# Fitting a minibinder to the helices of an ArsR-type domain

The surface covered by this 93-residue minibinder was a mostly helical face of an HTH arsR-type domain-containing protein. Leucines, isoleucines, valines and a phenylalanine lay across it, among polar and charged neighbours. All structures and outcomes here were computed from predicted complexes and their interfaces, and none was measured.

Target sequence: MTEDNNRIDLEQDDLDEETLFIVSQTFKALSEPTRIRILHLLSEKEHSVNEIGEKLSLLQTTVSHQLRFLKNLRLVKYRREGTTLFYSHDDEHVMNILKQTINHARHH

Starting binder sequence: SPEEYAGLSLEEAVKEFERRFLERVKRRKRELGKKRGTPREILEVFLEALREALGAEDVAVFEKEASFAPSIAYYIRALATFFAFTVFAKKQQ

Modelled complex:
Amino acid sequence: MTEDNNRIDLEQDDLDEETLFIVSQTFKALSEPTRIRILHLLSEKEHSVNEIGEKLSLLQTTVSHQLRFLKNLRLVKYRREGTTLFYSHDDEHVMNILKQTINHARHH
Amino acid sequence: SPEEYAGLSLEEAVKEFERRFLERVKRRKRELGKKRGTPREILEVFLEALREALGAEDVAVFEKEASFAPSIAYYIRALATFFAFTVFAKKQQ
């Protein structure tokens, strides 16, 4: 859903508000340490909800809630295998960029 | 500067970054006058704020790789994730 026509008052006044909204929502998602721990785990390989809970010592209901939130913001995705969902980072290219950037930062 | 972010919790760092980012957005809006900004204008402001927060050298590595990103929204998500990972990793110490 694009931004609603009811926002006409704002067109004349600002930078791209849709992009600003993406910035705001992404940081809201990333400011919570539990979500960052989940995202960091998923940057290495895909995991099921149960595996995430076990590895991070989190209740599965907590993990499921966080993954749904992250999915709605397009930070993660899943595939289905039988009755199990396997989550991963939304985009492999993002992960490759992050890995290269983090490796460079470690030289400092 | 990176020193100003040192010692902040993840929540504190995100709040401070957003505050500085929005101030840069306001400044860019004034520079544009009545011209409507673009997603690229937001990305440029975001990169300026990131260089202030993380250091230009570290951000430059990311910028070098960003030419293959499919959209500006994608870049912004990746850059925000990079910021959060960097701050979170340093706070673990």

Each candidate carried one or two substitutions and was compared with the reference, the best design up to that point. The starting binder served as the first reference.

## Around target T19 and L20

The first candidate, I42Q in binder helix 3, was predicted to bind worse. The isoleucine had rested against target D16, T19 and L20, and with glutamine the binder could not be placed reliably. A polar amide was probably a poor replacement for a branched hydrocarbon beside the target's leucine.

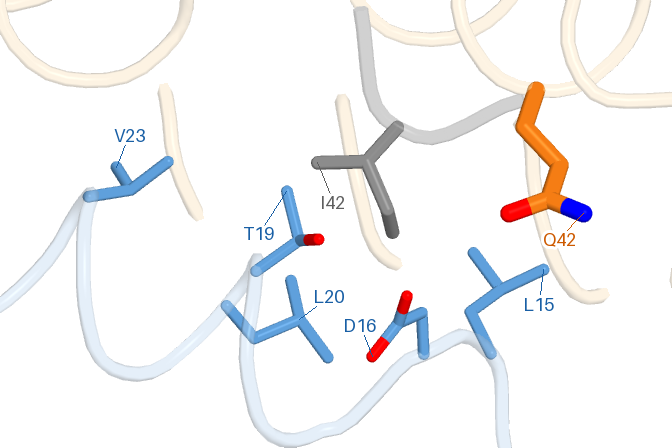
Binder I42Q is laid onto the earlier pose, with the old side chain gray, the new one orange and target D16, T19, L20 and V23 blue. These views use one predicted model apiece and draw its polar contacts as dashes; the text goes by what most predictions agree on, which may be fewer bonds.

Pairing P39R in helix 3 with D58N in helix 4 left predicted binding about the same. Binder position 39 exchanged a faint contact with target T19 for one with I8. Binder D58 had hydrogen-bonded to target H104 and leaned on A105, whereas asparagine only grazed that area. The bond seemed dispensable in this pairing, but neither substitution was kept.

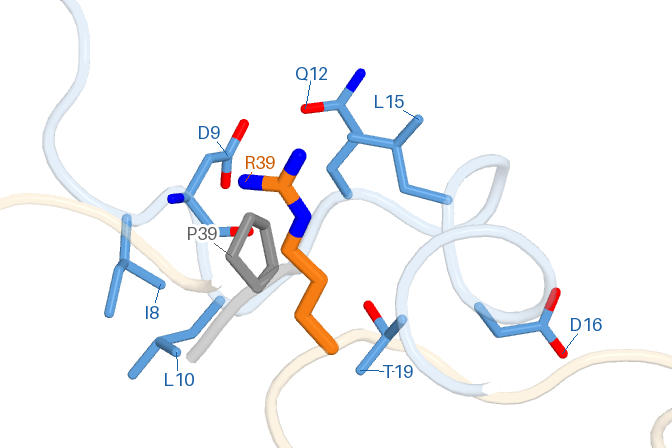
Binder P39R is shown with target I8, L15, D16 and T19.

R28M, in helix 2, came out far behind in the prediction. The arginine had made no consistent contact with the target, yet the candidate had no dependable binding position. The contacts did not explain this, though the charge may have mattered within the binder itself.

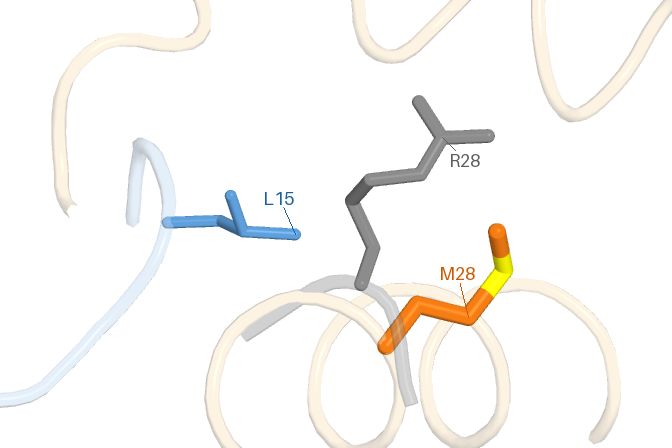
Binder R28M is overlaid on the earlier pose with target L15.

With F21S, also in helix 2, the prediction was essentially unchanged. Serine gave up the ring's packing against target L20 and V23, and the binder shifted. Its V14 reached target L30, while its L10 left target S31 and its I42 left target T19 and L20. The shifted arrangement may have offset the loss, and the reference retained phenylalanine.

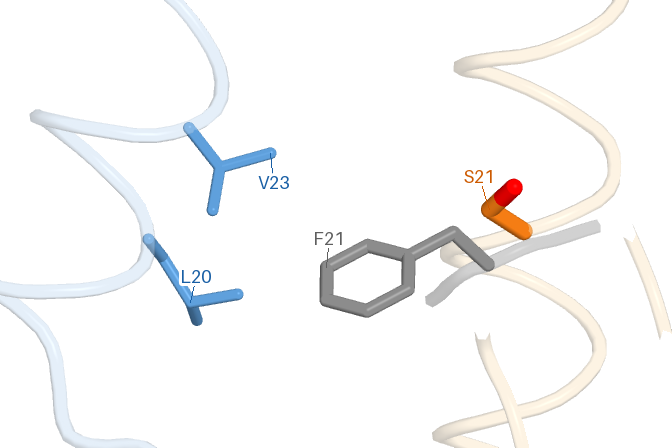
Binder F21S appears with target L20 and V23.

## The target's C-terminal helix and central face

Together, K29S in helix 2 and D58H in helix 4 made a far poorer predicted binder. Binder K29 had lacked a steady partner, while D58 had bonded to target H104. No convincing complex emerged. Asparagine had been tolerated at position 58, so losing that bond seemed an incomplete explanation; the bulkier histidine, the missing lysine or both could have been responsible.

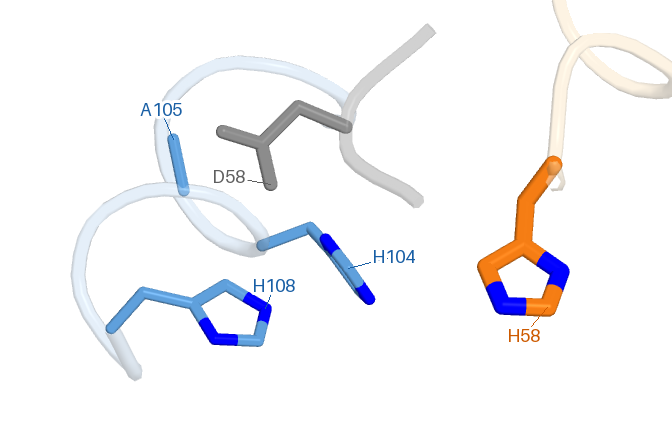
Binder D58H is placed on the earlier pose with target H104, A105 and H108.

F85P, in helix 5, was predicted to diminish binding sharply. The phenylalanine had reached target I36, L39, H40, L98 and I102, spanning two helices, and its replacement left the binder's placement uncertain. Proline lacks both that reach and the backbone hydrogen needed for regular helical bonding, so it probably harmed packing and helix together.

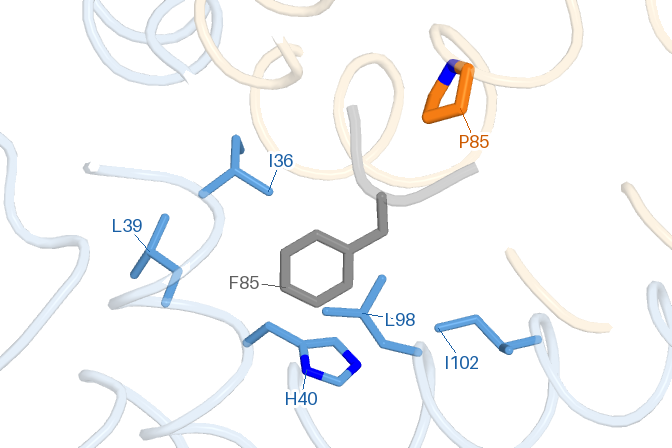
Binder F85P is superimposed on the earlier pose with target I36, L39, H40, L98 and I102.

The helix 3 substitution F46R was predicted to bind much worse. The original ring had lain against target V23 and F27, and the arginine candidate found no reliable fit. Those nonpolar partners could offer little to compensate for burying a charge, a likely source of the penalty.

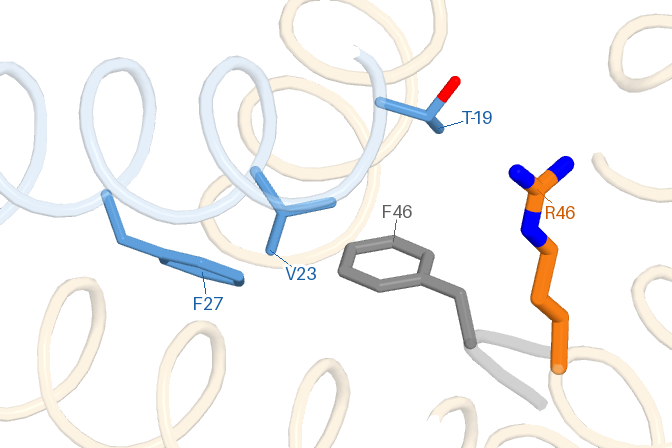
Binder F46R is laid onto the earlier pose with target T19, V23 and F27.

A candidate combining P39L in helix 3 with Y74R in helix 5 came out behind in the prediction. Binder P39 had only brushed target T19, but Y74 had hydrogen-bonded to target D91 and packed against it and V94. Although arginine can pair with aspartate, the complex was too uncertain to show such a bridge. Neither substitution could be blamed alone.

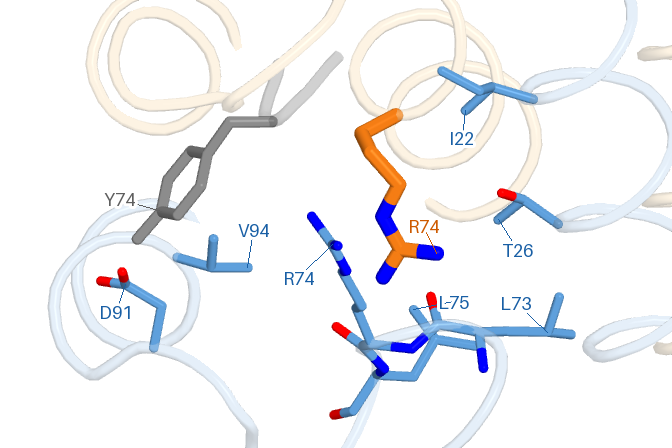
Binder Y74R is overlaid on the earlier pose with target I22, T26, D91 and V94.

L10N, in helix 2, gave a poorer predicted binder. The leucine had sat against target S31, and with asparagine the docking became doubtful. A serine partner does not necessarily call for a polar side chain, and leucine's nonpolar bulk may have suited this spot better.

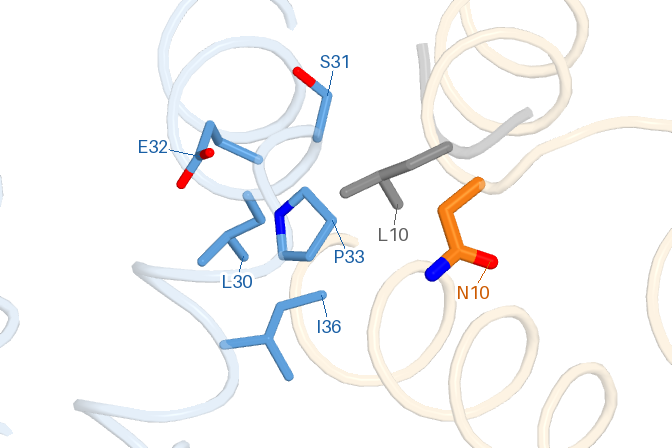
Binder L10N is shown with target L30, S31, E32, P33 and I36.

## The rim at target T19, H93 and R37

P39N in helix 3 and F68K in helix 4 were together predicted to boost binding. Asparagine formed a hydrogen bond to target T19, which proline had scarcely reached. Lysine lightly touched target H93, where phenylalanine had had no steady partner. Elsewhere, binder E65 gained contact with target N96, and binder Y74 lost its bond to target D91.

The new hydrogen bond may have helped, as may a water-friendly residue at position 68, but their effects were not separated. Both substitutions entered the reference.

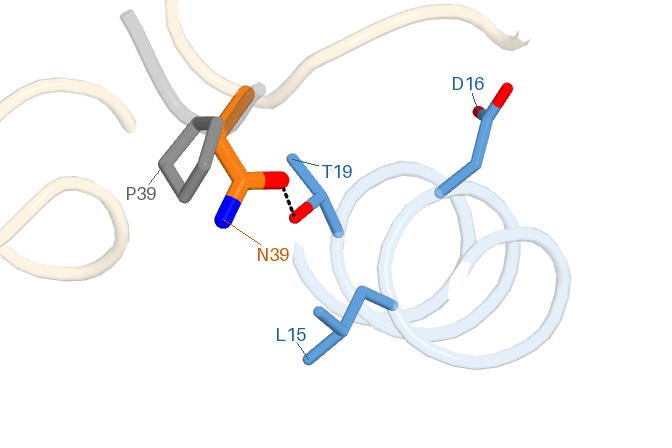
Binder P39N appears with target L15, D16 and T19.

Against that reference, F88L in helix 5 was predicted to bind worse. Leucine kept the contact with target I36 but traded R37 for H40. Packing also lapsed between binder R36 and target D13, and between binder E65 and target N96. A broad aromatic face probably covered the target's long arginine better than leucine could.

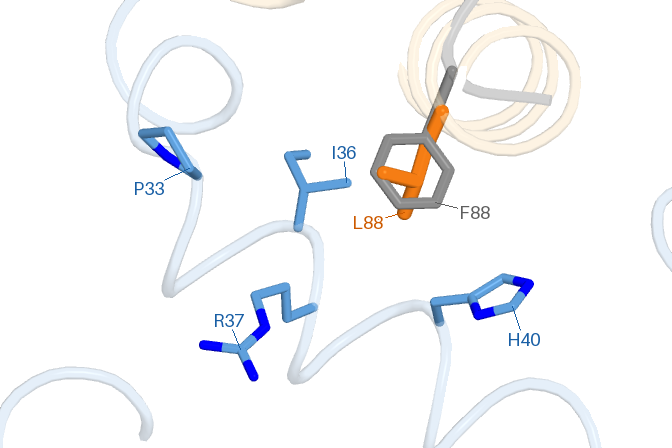
Binder F88L is drawn with target P33, I36, R37 and H40.

Two loop substitutions, R36H and A69K, jointly came out behind in the prediction. Binder R36 had formed a salt bridge with target D13, while histidine hydrogen-bonded to and packed against D16 instead. Binder position 69 went from grazing target H93 to resting on it and forming a salt bridge with D91. These gains apparently failed to repay the losses, which included binder E65's contact with target N96.

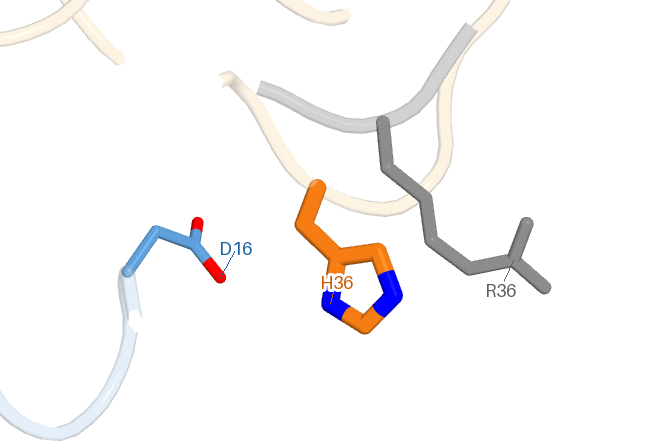
Binder R36H is shown with target D16, with the old binder laid onto the new pose.

## Across the face from target T101 to D16

F82G, in helix 5, was predicted to bind far better. Phenylalanine had pressed against target T101, whereas glycine only skimmed I97. Other contacts rearranged: binder L10, E18 and V61 gained packing against target E32, F27 and Q100, respectively. Meanwhile, binder F21 and I76 lost target V23, and binder Y74 lost target D91.

Glycine usually destabilizes a helix and offers little surface, so the benefit was probably indirect. Removing the ring may have let the surrounding helices settle more favorably onto the target. F82G was carried forward.

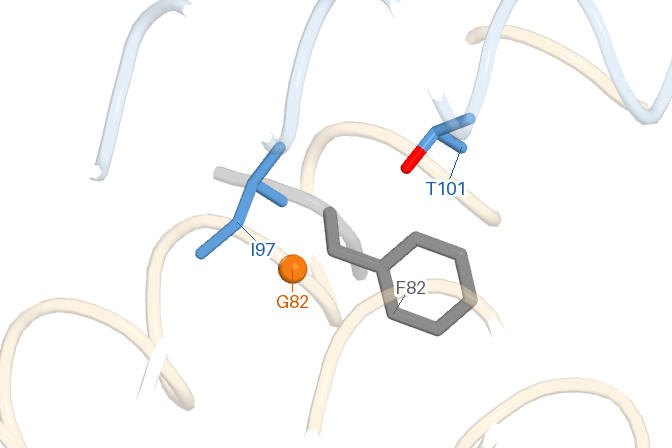
Binder F82G appears with target I97 and T101.

Combining L10F and V14M in helix 2 produced a much poorer predicted binder. Position 10 kept target S31 and P33 but exchanged E32 for I36, and position 14 added target L30 to F27 and S31. Some packing appeared elsewhere too, but binder G37 lost its backbone bond to target D16, and binder I76 and R77 lost target T19 and I22, respectively. The larger pair may have gained local contact at the expense of the wider fit.

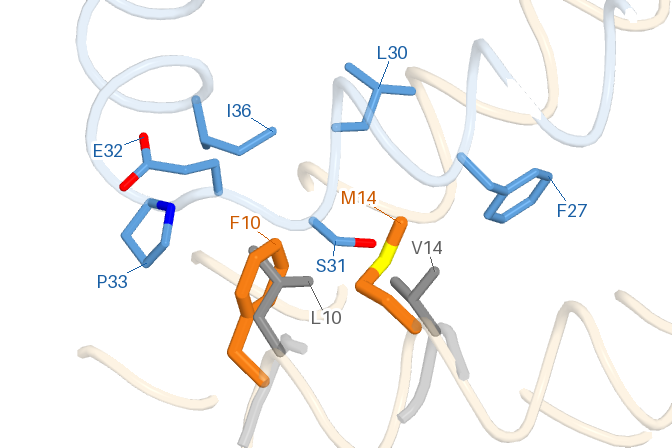
Binder L10F and V14M are shown with target F27, L30, S31, E32, P33 and I36.

G37L, in the loop before helix 3, came out ahead in the prediction and joined the reference. Both glycine and leucine made a backbone hydrogen bond to target D16, so the contacts offered no explanation. One possibility was that leucine, with its more restricted backbone, steadied the loop in a useful shape.

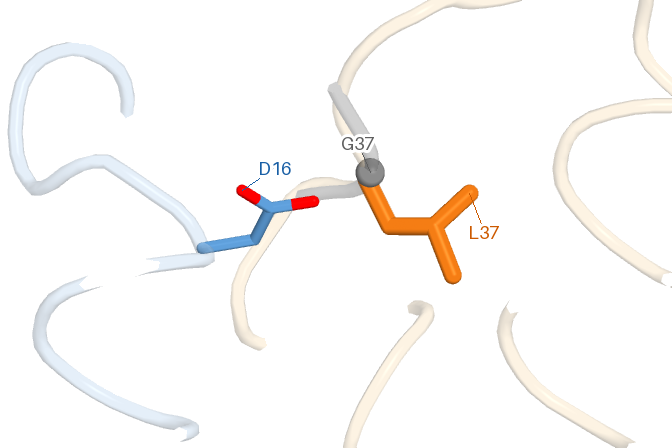
Binder G37L is drawn with target D16.

## Around target F27 and I97

The helix 5 pair A78E and A80L was predicted to diminish binding greatly. Binder A78 had just reached target I97, while glutamate put a negative charge near target D91. Leucine at position 80 added target T26 to alanine's contact with F27. Among other rearrangements, binder L37 lost its backbone bond to target D16. Charge repulsion and crowding were both plausible causes, and this candidate could not distinguish them.

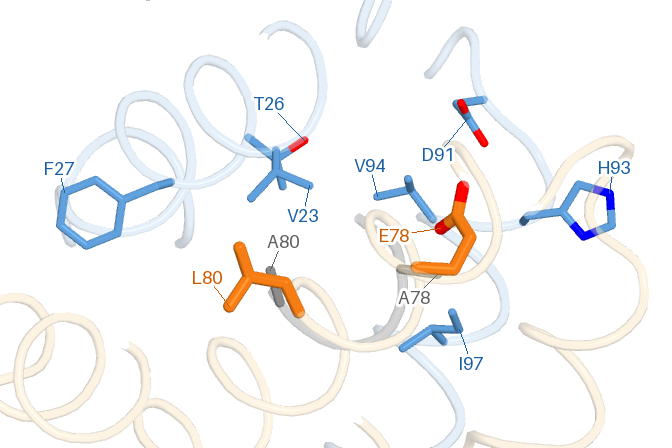
Binder A78E and A80L appear with target T26, F27, D91 and I97.

F85L, in the same helix, fell far behind in the prediction. In the reference, the ring touched target L30, I36, L39, V94, I97, L98 and T101. Leucine no longer reached L30, L39 or V94, and binder F62 and A89 lost target T101 and I102, respectively. Since leucine is nonpolar and suits helices, this suggested more clearly than F85P that the ring's size and shape mattered.

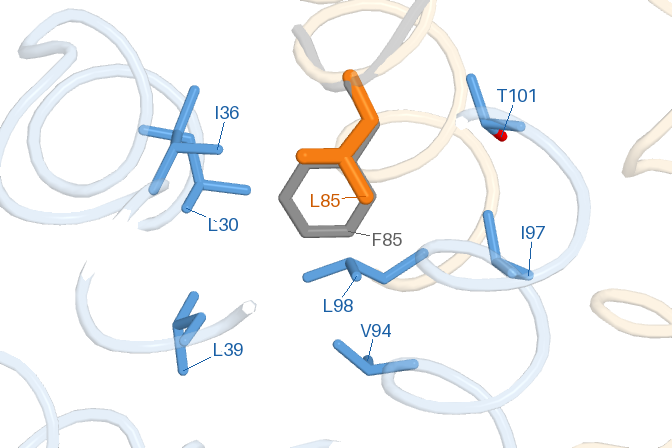
Binder F85L is shown with target L30, I36, L39, V94, I97, L98 and T101.

E18A, in helix 2, came out about level in the prediction. Glutamate had packed against target S24 and F27, while alanine made only glancing contact with F27. Binder R36 gained a salt bridge with target E17 and binder T38 met target Q12, perhaps balancing the loss. The substitution was not retained.

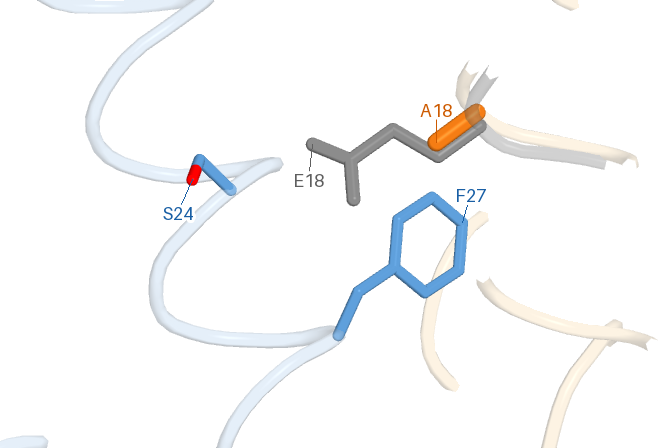
Binder E18A is drawn with target S24 and F27.

E65N, in helix 4, was predicted to bind about as well as the reference. Glutamate had hydrogen-bonded to target H93 and N96 and packed against both and I97; the shorter asparagine merely brushed them and Q100. Such bonds compete with water and may have brought little net benefit. The reference stayed as it was.

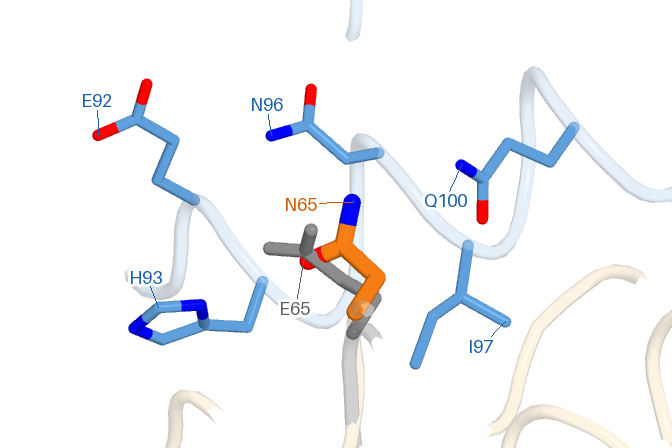
Binder E65N appears with target H93, N96, I97 and Q100.

## The whole interface

The best design carried G37L, P39N, F68K and F82G. It was predicted to bind far better than the starting binder, and its interface was modelled with confidence.

Best binder sequence: SPEEYAGLSLEEAVKEFERRFLERVKRRKRELGKKRLTNREILEVFLEALREALGAEDVAVFEKEASKAPSIAYYIRALATGFAFTVFAKKQQ

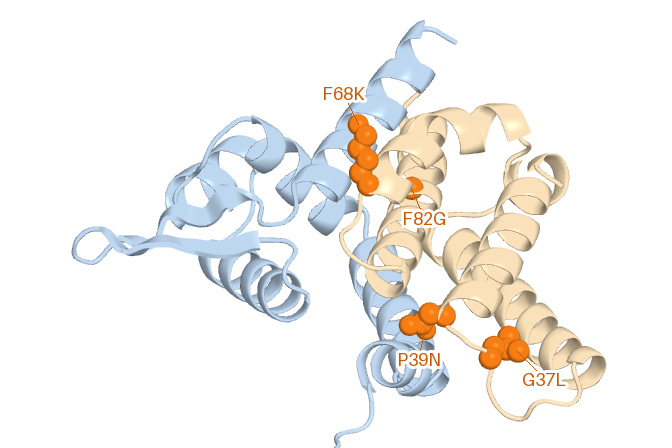
The whole complex shows the target in pale blue and the binder in pale orange, with side chains that differ from the start as orange spheres.

The predictions favored a binder with well-fitted nonpolar side chains across this target's helices. Binder F85 spanned the patch from target L30 and I36 to L98 and T101, and binder F88 covered target P33, I36 and R37. Phenylalanine outperformed leucine at both positions. Binder F46 against target V23 and F27, I42 against target L20, and L10 against target S31 were each preferred to the polar or charged replacement tried.

Bulk was favored only in certain places. Glycine did far better than phenylalanine at binder position 82, and the smaller original residues were preferred at positions 10 and 14 and at 78 and 80, although those enlargements were tested only in pairs.

At the rim, the predictions favored leucine at binder position 37, with its backbone bonded to target D16, and the pairing of binder N39, bonded to target T19, with binder K68. Binder E18 and E65 tolerated shorter side chains, whereas R28 appeared worth keeping despite having no steady target contact. The changes to avoid, by these predictions, were polar groups in the nonpolar anchors, proline or leucine at binder position 85, extra bulk that disturbed the wider fit and, more tentatively, a negative charge beside target D91.